The target is a YraN family protein from an unclassified Glaciecola, and the sequence used may be just one domain of it. The site combines a helical face, an adjoining loop and nearby strands.

Target sequence: MLSNQYLASNRGYTAEQKAKSYLEQHSLVFIEQNFKSKVSEIDLIMRDQEQLVFVEVKFRKNASHGSAAEQFTKSKRNKLEKAIYYYLLKNKLNAFHTSFRIDVVAIDAEKVNWIKNV

Starting nanobody (VHH): QVQLVETGGGLVQAGGSLRLSCVASGGTSGLMLMGWFRQAPGKERDFVAGIALINDATYYQDSVKGRFTISRDNAKNTVYLQMNSLKPEDTAVYYCKAERVFATPGRPKLSVWGRGTLVTVSS

Predicted complex (target, then binder):
């Protein structure tokens, strides 16, 4: 049990680190990871020049379908959006003056599929 | 189509109060932000106050903090701006804005302005 739990935790951590490194190689600047709210968590928070980028990291096949709509259930999308607005509030950022977007980084063990502005 | 209608503008003496209303109609599902901007003659349109519809977080321009209060009535799809202790410098056309900031391919972000309501504050 501990080894299985440890391996699953390491795989999730590796996917987030791979996504972070991939985005940094494409000139995004890292701000924060694993921001938690009561209802949801934001996996990665990056900056693309002046724009905040909230990143959902996904593991496996769903990325190969390519549709941004298929990346989120309605419930998960609502929870992520709530987490984003709590992040803006906590950091004293005015939502009307803050440019931001949501990206998905889908990782198969060998491949990274970066889907912008979902 | 989302449409925004502002009401409540008018002429008021300095130190007075006004309450603006912005009623949203049409496909209002998924709106995330509503707020007020103002444009004085010869100036750019400036942010005044806003509210995030998902969590009721409020935002204010520094010059109006303590004098203006933004609120909403979910049942009526209405956002209000209570303006107290008005000054001649608050004279402007006040515009309501609404946004849906989540975009997907084929479903772009939405940003909609109202027609504006004139507020004139006399000295």
């Amino acid at each position: 049990m501990l080894s299985n739990q440890y391996l699953a935790s390491n795989r999730g951590y590796t996917a987030e680190q791979k996504a972070k490194s991939y985005l940094e190689q494409h000139s995004l600047v890292f701000i924060e990871q694993n921001f938690k709210s009561k209802v949801s968590e934001i996996d990665l928070i990056m900056r693309d020049q002046e724009q905040l980028v909230f990143v959902e990291v996904k593991f496996r096949k769903n990325a190969s379908h390519g549709s941004a709509a298929e990346q989120f259930t309605k419930s998960k999308r609502n929870k992520l959006e709530k987490a984003i607005y709590y992040y803006l509030l906590k950091n004293k950022l005015n939502a009307f003056h803050t440019s931001f977007r949501i990206d998905v980084v889908a990782i198969d063990a060998e491949k990274v599929n970066w889907i912008k502005n979902v | 189509q989302v449409q925004l209608v502002e009401t409540g503008g008018g002429l008021v003496q300095a130190g007075g109060s006004l309450r603006l209303s912005c009623v949203a109609s049409g496909g209002t599902s998924g709106l995330m932000l509503m707020g007020w901007f103002r444009q004085a003659p010869g100036k750019e349109r400036d942010f005044v106050a806003g509210i995030a519809l998902i969590n009721d977080a409020t935002y204010y321009q520094d010059s109006v903090k303590g004098r203006f209060t933004i609120s909403r009535d979910n049942a009526k799809n209405t956002v209000y701006l209570q303006m107290n202790s008005l000054k001649p410098e608050d004279t402007a056309v006040y515009y309501c804005k609404a946004e849906r900031v989540f975009a997907t391919p084929g479903r772009p972000k939405l940003s909609v302005w109202g027609r504006g309501t004139l507020v004139t504050v006399s000295s």

Structures and outcomes here all come from prediction, and nothing is measured. Numbering is sequential along each chain, not an antibody scheme. Each mutant makes swaps in the parent, the best binder so far. The starting nanobody has no reliable pose on the target.

## Mutant 1

With I51Y and Y59P in CDR2 and V101A in CDR3, the binder likely ranks below the parent. Neither design docks convincingly, so contacts cannot explain the drop.

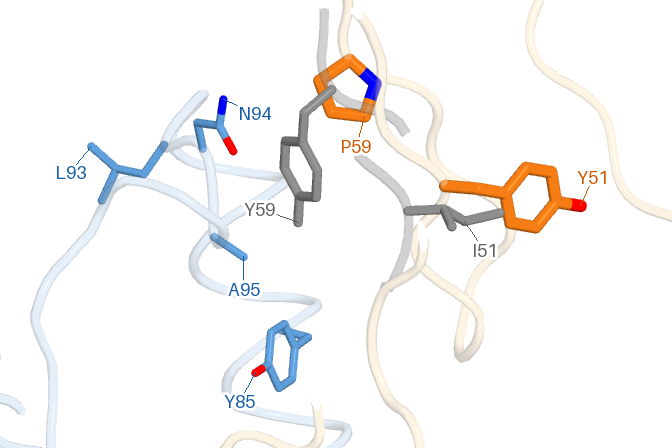
Y59P and I51Y near target Y85, L93, N94 and A95, with old side chains gray, new ones orange and target residues blue. Here and below, any dashes link polar atoms that lie close in one sampled model; the text goes by what most predictions agree on, which may be fewer bonds.

## Mutant 2

The expectation is that G50V, I54M and Y59D, all in CDR2, weaken binding. Again there is no trustworthy pose to interpret.

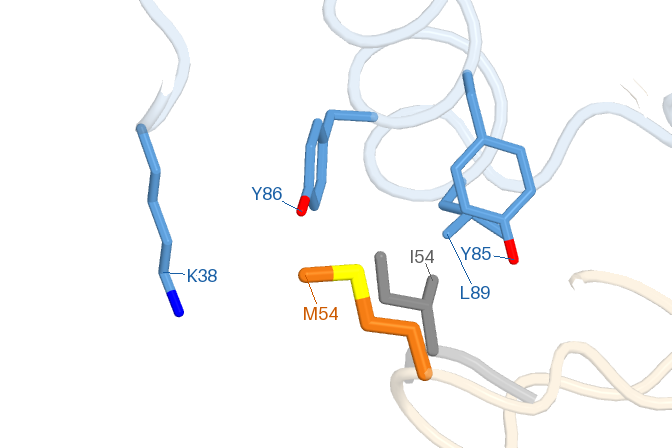
I54M near target K38, Y85, Y86 and L89, with the old binder laid onto the new pose.

## Mutant 3

For predicted binding, A57I in CDR2 is highly beneficial. A credible complex appears, with the isoleucine against target Y85, Y86 and L89. The larger hydrophobic side chain probably anchors the loop on a helical patch that alanine is too short to cover. This becomes the parent.

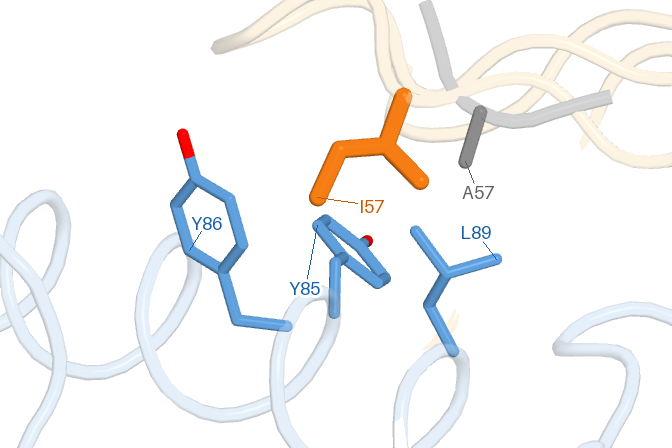
A57I with target Y85, Y86 and L89.

## Mutant 4

The variant with L33V (CDR1), A52F (CDR2) and E99A (CDR3) wins on predicted affinity by a wide margin. Binder A52 touches only target Y85, whereas F52 also reaches L89 and A95. Binder V33 keeps target F96 but gives up Y85 and A95, perhaps making room for the new ring. Binder A99 keeps the contact with F96 without placing a charge against it.

Binder Y59 gains a hydrogen bond to target N94, while binder M32 loses its packing on E81 and I57 comes off Y85 and L89. The swaps cannot be credited separately, and all three carry forward.

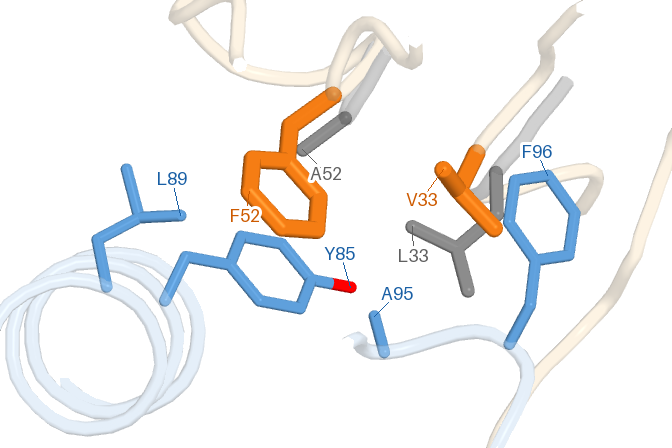
L33V and A52F with target Y85, L89, A95 and F96.

## Mutant 5

F52P in CDR2 likely leaves the binder much looser than the parent. Proline retains target Y85 but not L89 or A95, and binder Y59 loses its hydrogen bond to N94. Binder F102 picks up target I84, evidently too little to compensate. The ring's reach seems important, though proline may also distort the loop.

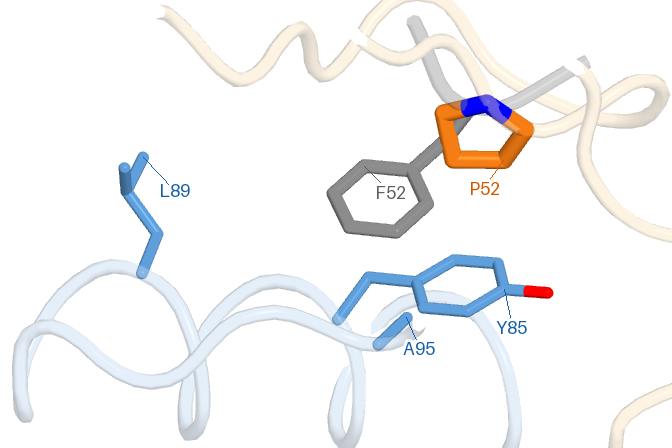
F52P with target Y85, L89 and A95.

## Mutant 6

With F52L and N55D in CDR2 and P105A in CDR3, the binder likely ranks far below the parent. The pose becomes unreliable. Binder N55 and P105 only graze the target in the parent, so losing the well-packed F52 ring is the main suspect, though this mutant does not isolate it.

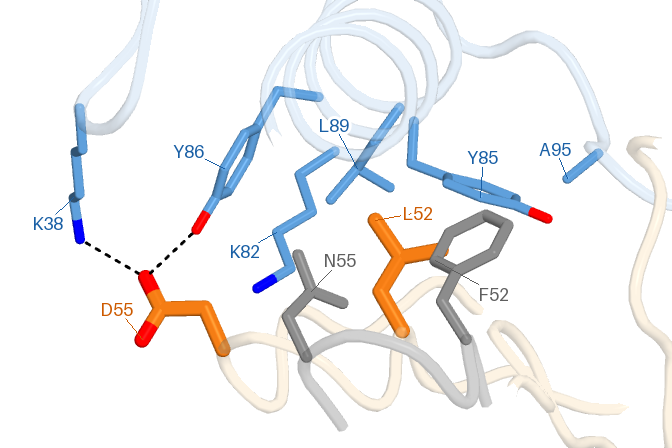
F52L and N55D near target K82, Y85, Y86, L89 and A95.

## Mutant 7

The prediction is that M32N in CDR1, with I57M and Y59F in CDR2, strengthens binding. Binder N32 hydrogen-bonds to target E81, which methionine only brushes. Flexible M57 covers target Y85, Y86 and L89, where the parent's isoleucine holds only Y86. Binder F59 gives up the hydrogen bond to N94, keeps L89 and gains F96, and binder F102 adds target I84.

The set plausibly matches polar to polar and hydrophobic to hydrophobic more closely. It carries forward as the new parent.

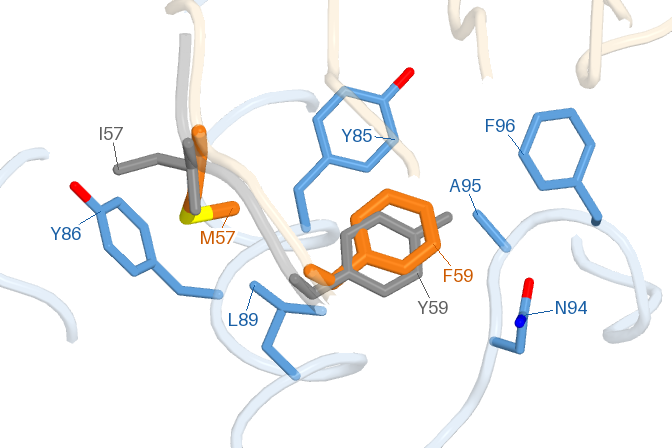
Y59F and I57M with target Y85, Y86, L89, N94 and F96.

## Mutant 8

For modelled binding, G35S in CDR1 with F52H and I54F in CDR2 is very harmful. No dependable pose remains. Histidine is more polar than the ring it replaces, and phenylalanine may not fit where binder I54 lies against target N78, E81, K82 and Y85. Serine also adds bulk near target F96, so any of the three could be responsible.

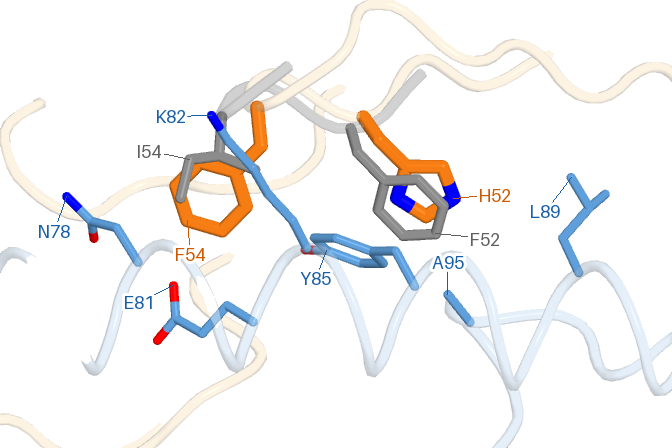
I54F and F52H near target N78, E81, K82, Y85, L89 and A95.

## Mutant 9

The variant with N32D in CDR1 and F102K and A103M in CDR3 loses heavily on predicted affinity. Binder D32 puts a negative charge beside target E81 in place of a hydrogen bond. Binder F102 sits among target E81, I84, Y85, F100, R101 and I102, whereas lysine keeps only E81, now as a salt bridge, and F100. Binder V101 also loses target F100.

New contacts from binder M103 to target R101, and from binder P105 to N117 and V118, apparently cannot offset the repulsion and lost packing.

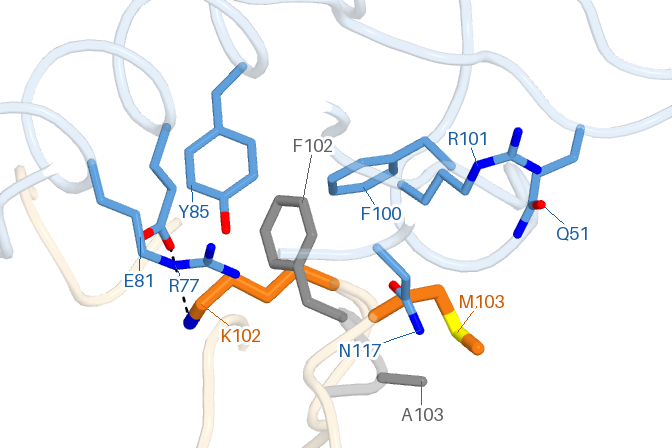
F102K and A103M with target E81, Y85, F100, R101 and N117.

## Mutant 10

A103G in CDR3 likely leaves the binder on par with the parent. Both residues just skim target N117, so the methyl group seems dispensable. Binder K109 gains a hydrogen bond to the backbone of target F100 without evident benefit, and the parent stays.

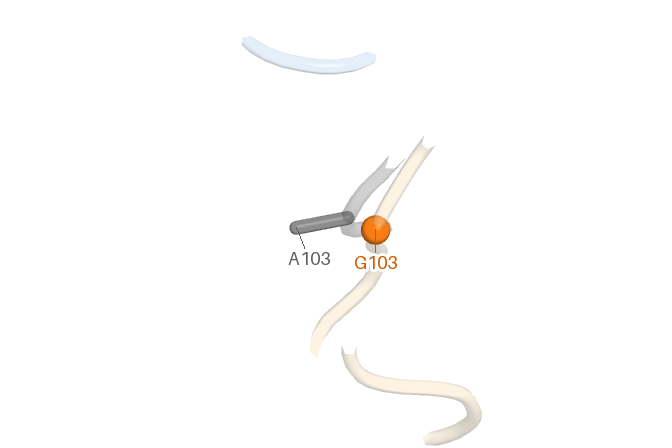
A103G, with no target residue close enough to be drawn.

## Mutant 11

With I54H and F59Y in CDR2 and F102M in CDR3, the binder likely ranks far below the parent. Binder H54 trades isoleucine's broad packing for a hydrogen bond to target E81, while N32 loses its own. Binder Y59 regains the bond to N94 but leaves F96, and M102 misses target I84 and R101. The new hydrogen bonds seem a poor exchange for the surface given up.

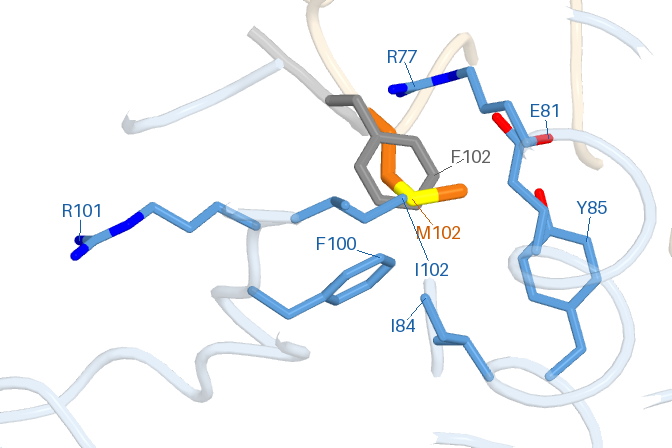
F102M with target E81, I84, Y85, F100, R101 and I102.

## Mutant 12

The expectation is that N32L and V33L in CDR1, with F59Y in CDR2, greatly weaken binding. The pose is no longer credible. Leucine at binder position 32 cannot hydrogen-bond to target E81, and L33 might crowd F52. L33 and Y59 both occur in earlier docked parents, so their effect probably depends on their neighbors.

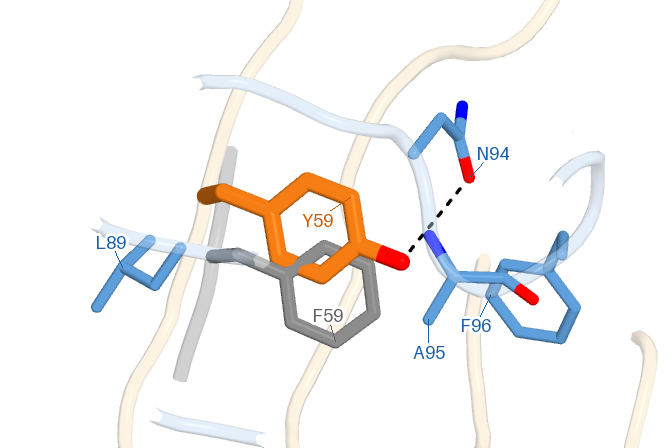
F59Y near target L89, N94, A95 and F96.

## Mutant 13

For predicted binding, V33L in CDR1 with F52A and F59Y in CDR2 is very harmful. All three restore starting residues. Binder L33 adds target A95, but A52 loses L89 and A95, and Y59 exchanges F96 for Y85. Target E81 loses both the N32 side-chain bond and the I54 packing.

Binder N32 and K109 form backbone-mediated hydrogen bonds with target Y85 and F100, and binder F37 meets target H97. These gains apparently do not replace the lost contacts.

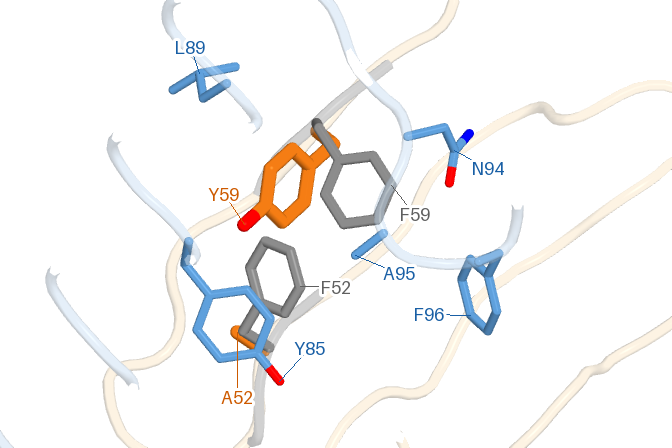
F59Y and F52A with target Y85, L89, N94, A95 and F96.

## Mutant 14

Against the parent, the CDR1 variant G35D loses badly on computed affinity. It has no reliable pose. Binder G35 lies just within reach of target F96, so aspartate probably forces bulk and charge into a tight, nonpolar space. It could also disturb the nanobody's fold.

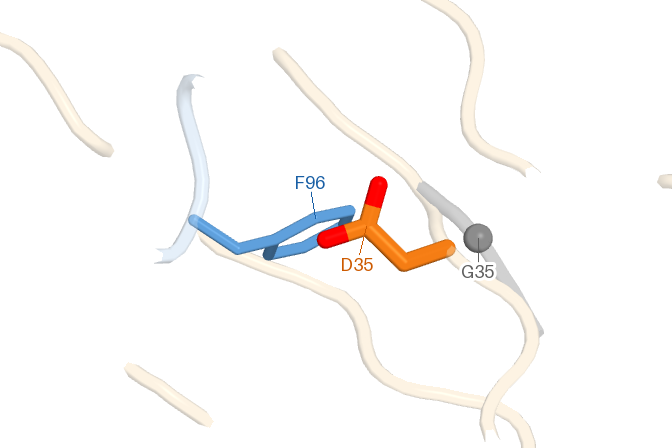
G35D near target F96, with the variant laid onto the earlier design's pose.

## Mutant 15

V33E (CDR1), M57V (CDR2) and K109S (CDR3) likely leave the binder far looser than the parent. Docking again becomes uncertain. Glutamate would place a charge against target F96, and valine may be too short to span Y85, Y86 and L89. Binder K109 is peripheral in the parent, making it the least obvious cause.

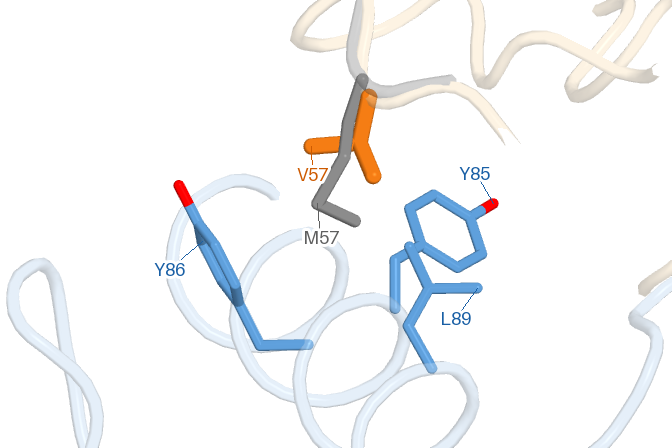
M57V near target Y85, Y86 and L89, with the variant laid onto the earlier design's pose.

## Mutant 16

With F59N in CDR2, the binder likely ranks far below the parent. Asparagine keeps target L89 but loses F96. Further away, binder N32 and I54 lose their hydrogen bond and packing with target E81. This suggests that a ring at 59 helps seat the whole interface.

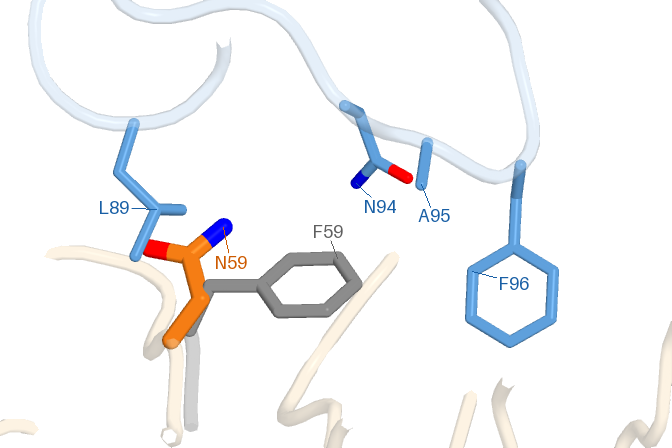
F59N with target L89, N94, A95 and F96.

## Mutant 17

The prediction is that N32Y and V33W in CDR1, with A99L in CDR3, sharply weaken binding. No convincing complex forms. All three side chains grow, two of them beside target F96 and one beside E81, so crowding is a plausible cause.

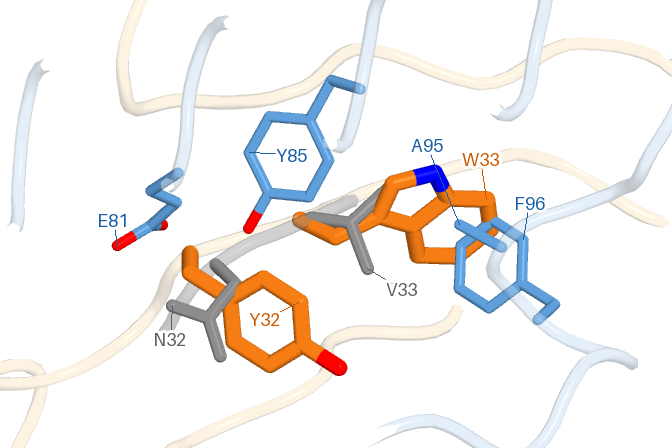
N32Y and V33W near target E81, Y85, A95 and F96, with the variant laid onto the earlier design's pose.

## What the target wants

The best design is mutant 7, which carries M32N, L33V, A52F, A57M, Y59F and E99A. It has a confidently modelled interface and is predicted to bind far better than the start.

Final sequence: QVQLVETGGGLVQAGGSLRLSCVASGGTSGLNVMGWFRQAPGKERDFVAGIFLINDMTFYQDSVKGRFTISRDNAKNTVYLQMNSLKPEDTAVYYCKAARVFATPGRPKLSVWGRGTLVTVSS

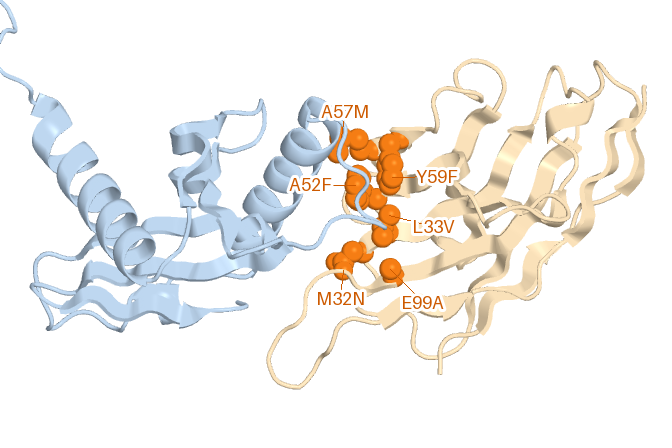
The final complex, with the target pale blue, the binder pale orange and side chains that differ from the start as orange spheres.

The predictions favor hydrophobic cover of target Y85, Y86 and L89. That means a sizeable nonpolar residue at binder position 57, either methionine or isoleucine, and phenylalanine at 52 reaching across to target A95. Single swaps support both positions, as well as an aromatic ring at 59.

Target F96 is surrounded by binder F59, framework F37 and F47, K97, and the small V33 and A99. Small, uncharged residues appear to suit 33 and 99, with glycine at 35. At the other end of the site, the favored arrangement has binder I54 along the helix, a neutral hydrogen-bond donor at 32 for target E81, and binder F102 between the helix and the strand carrying target F100, R101 and I102. The evidence for 32, 33, 54, 99 and 102 comes only from combined swaps.

The predictions disfavor charge or extra bulk beside target F96, an acid facing E81, and giving up broad packing for an isolated hydrogen bond or salt bridge.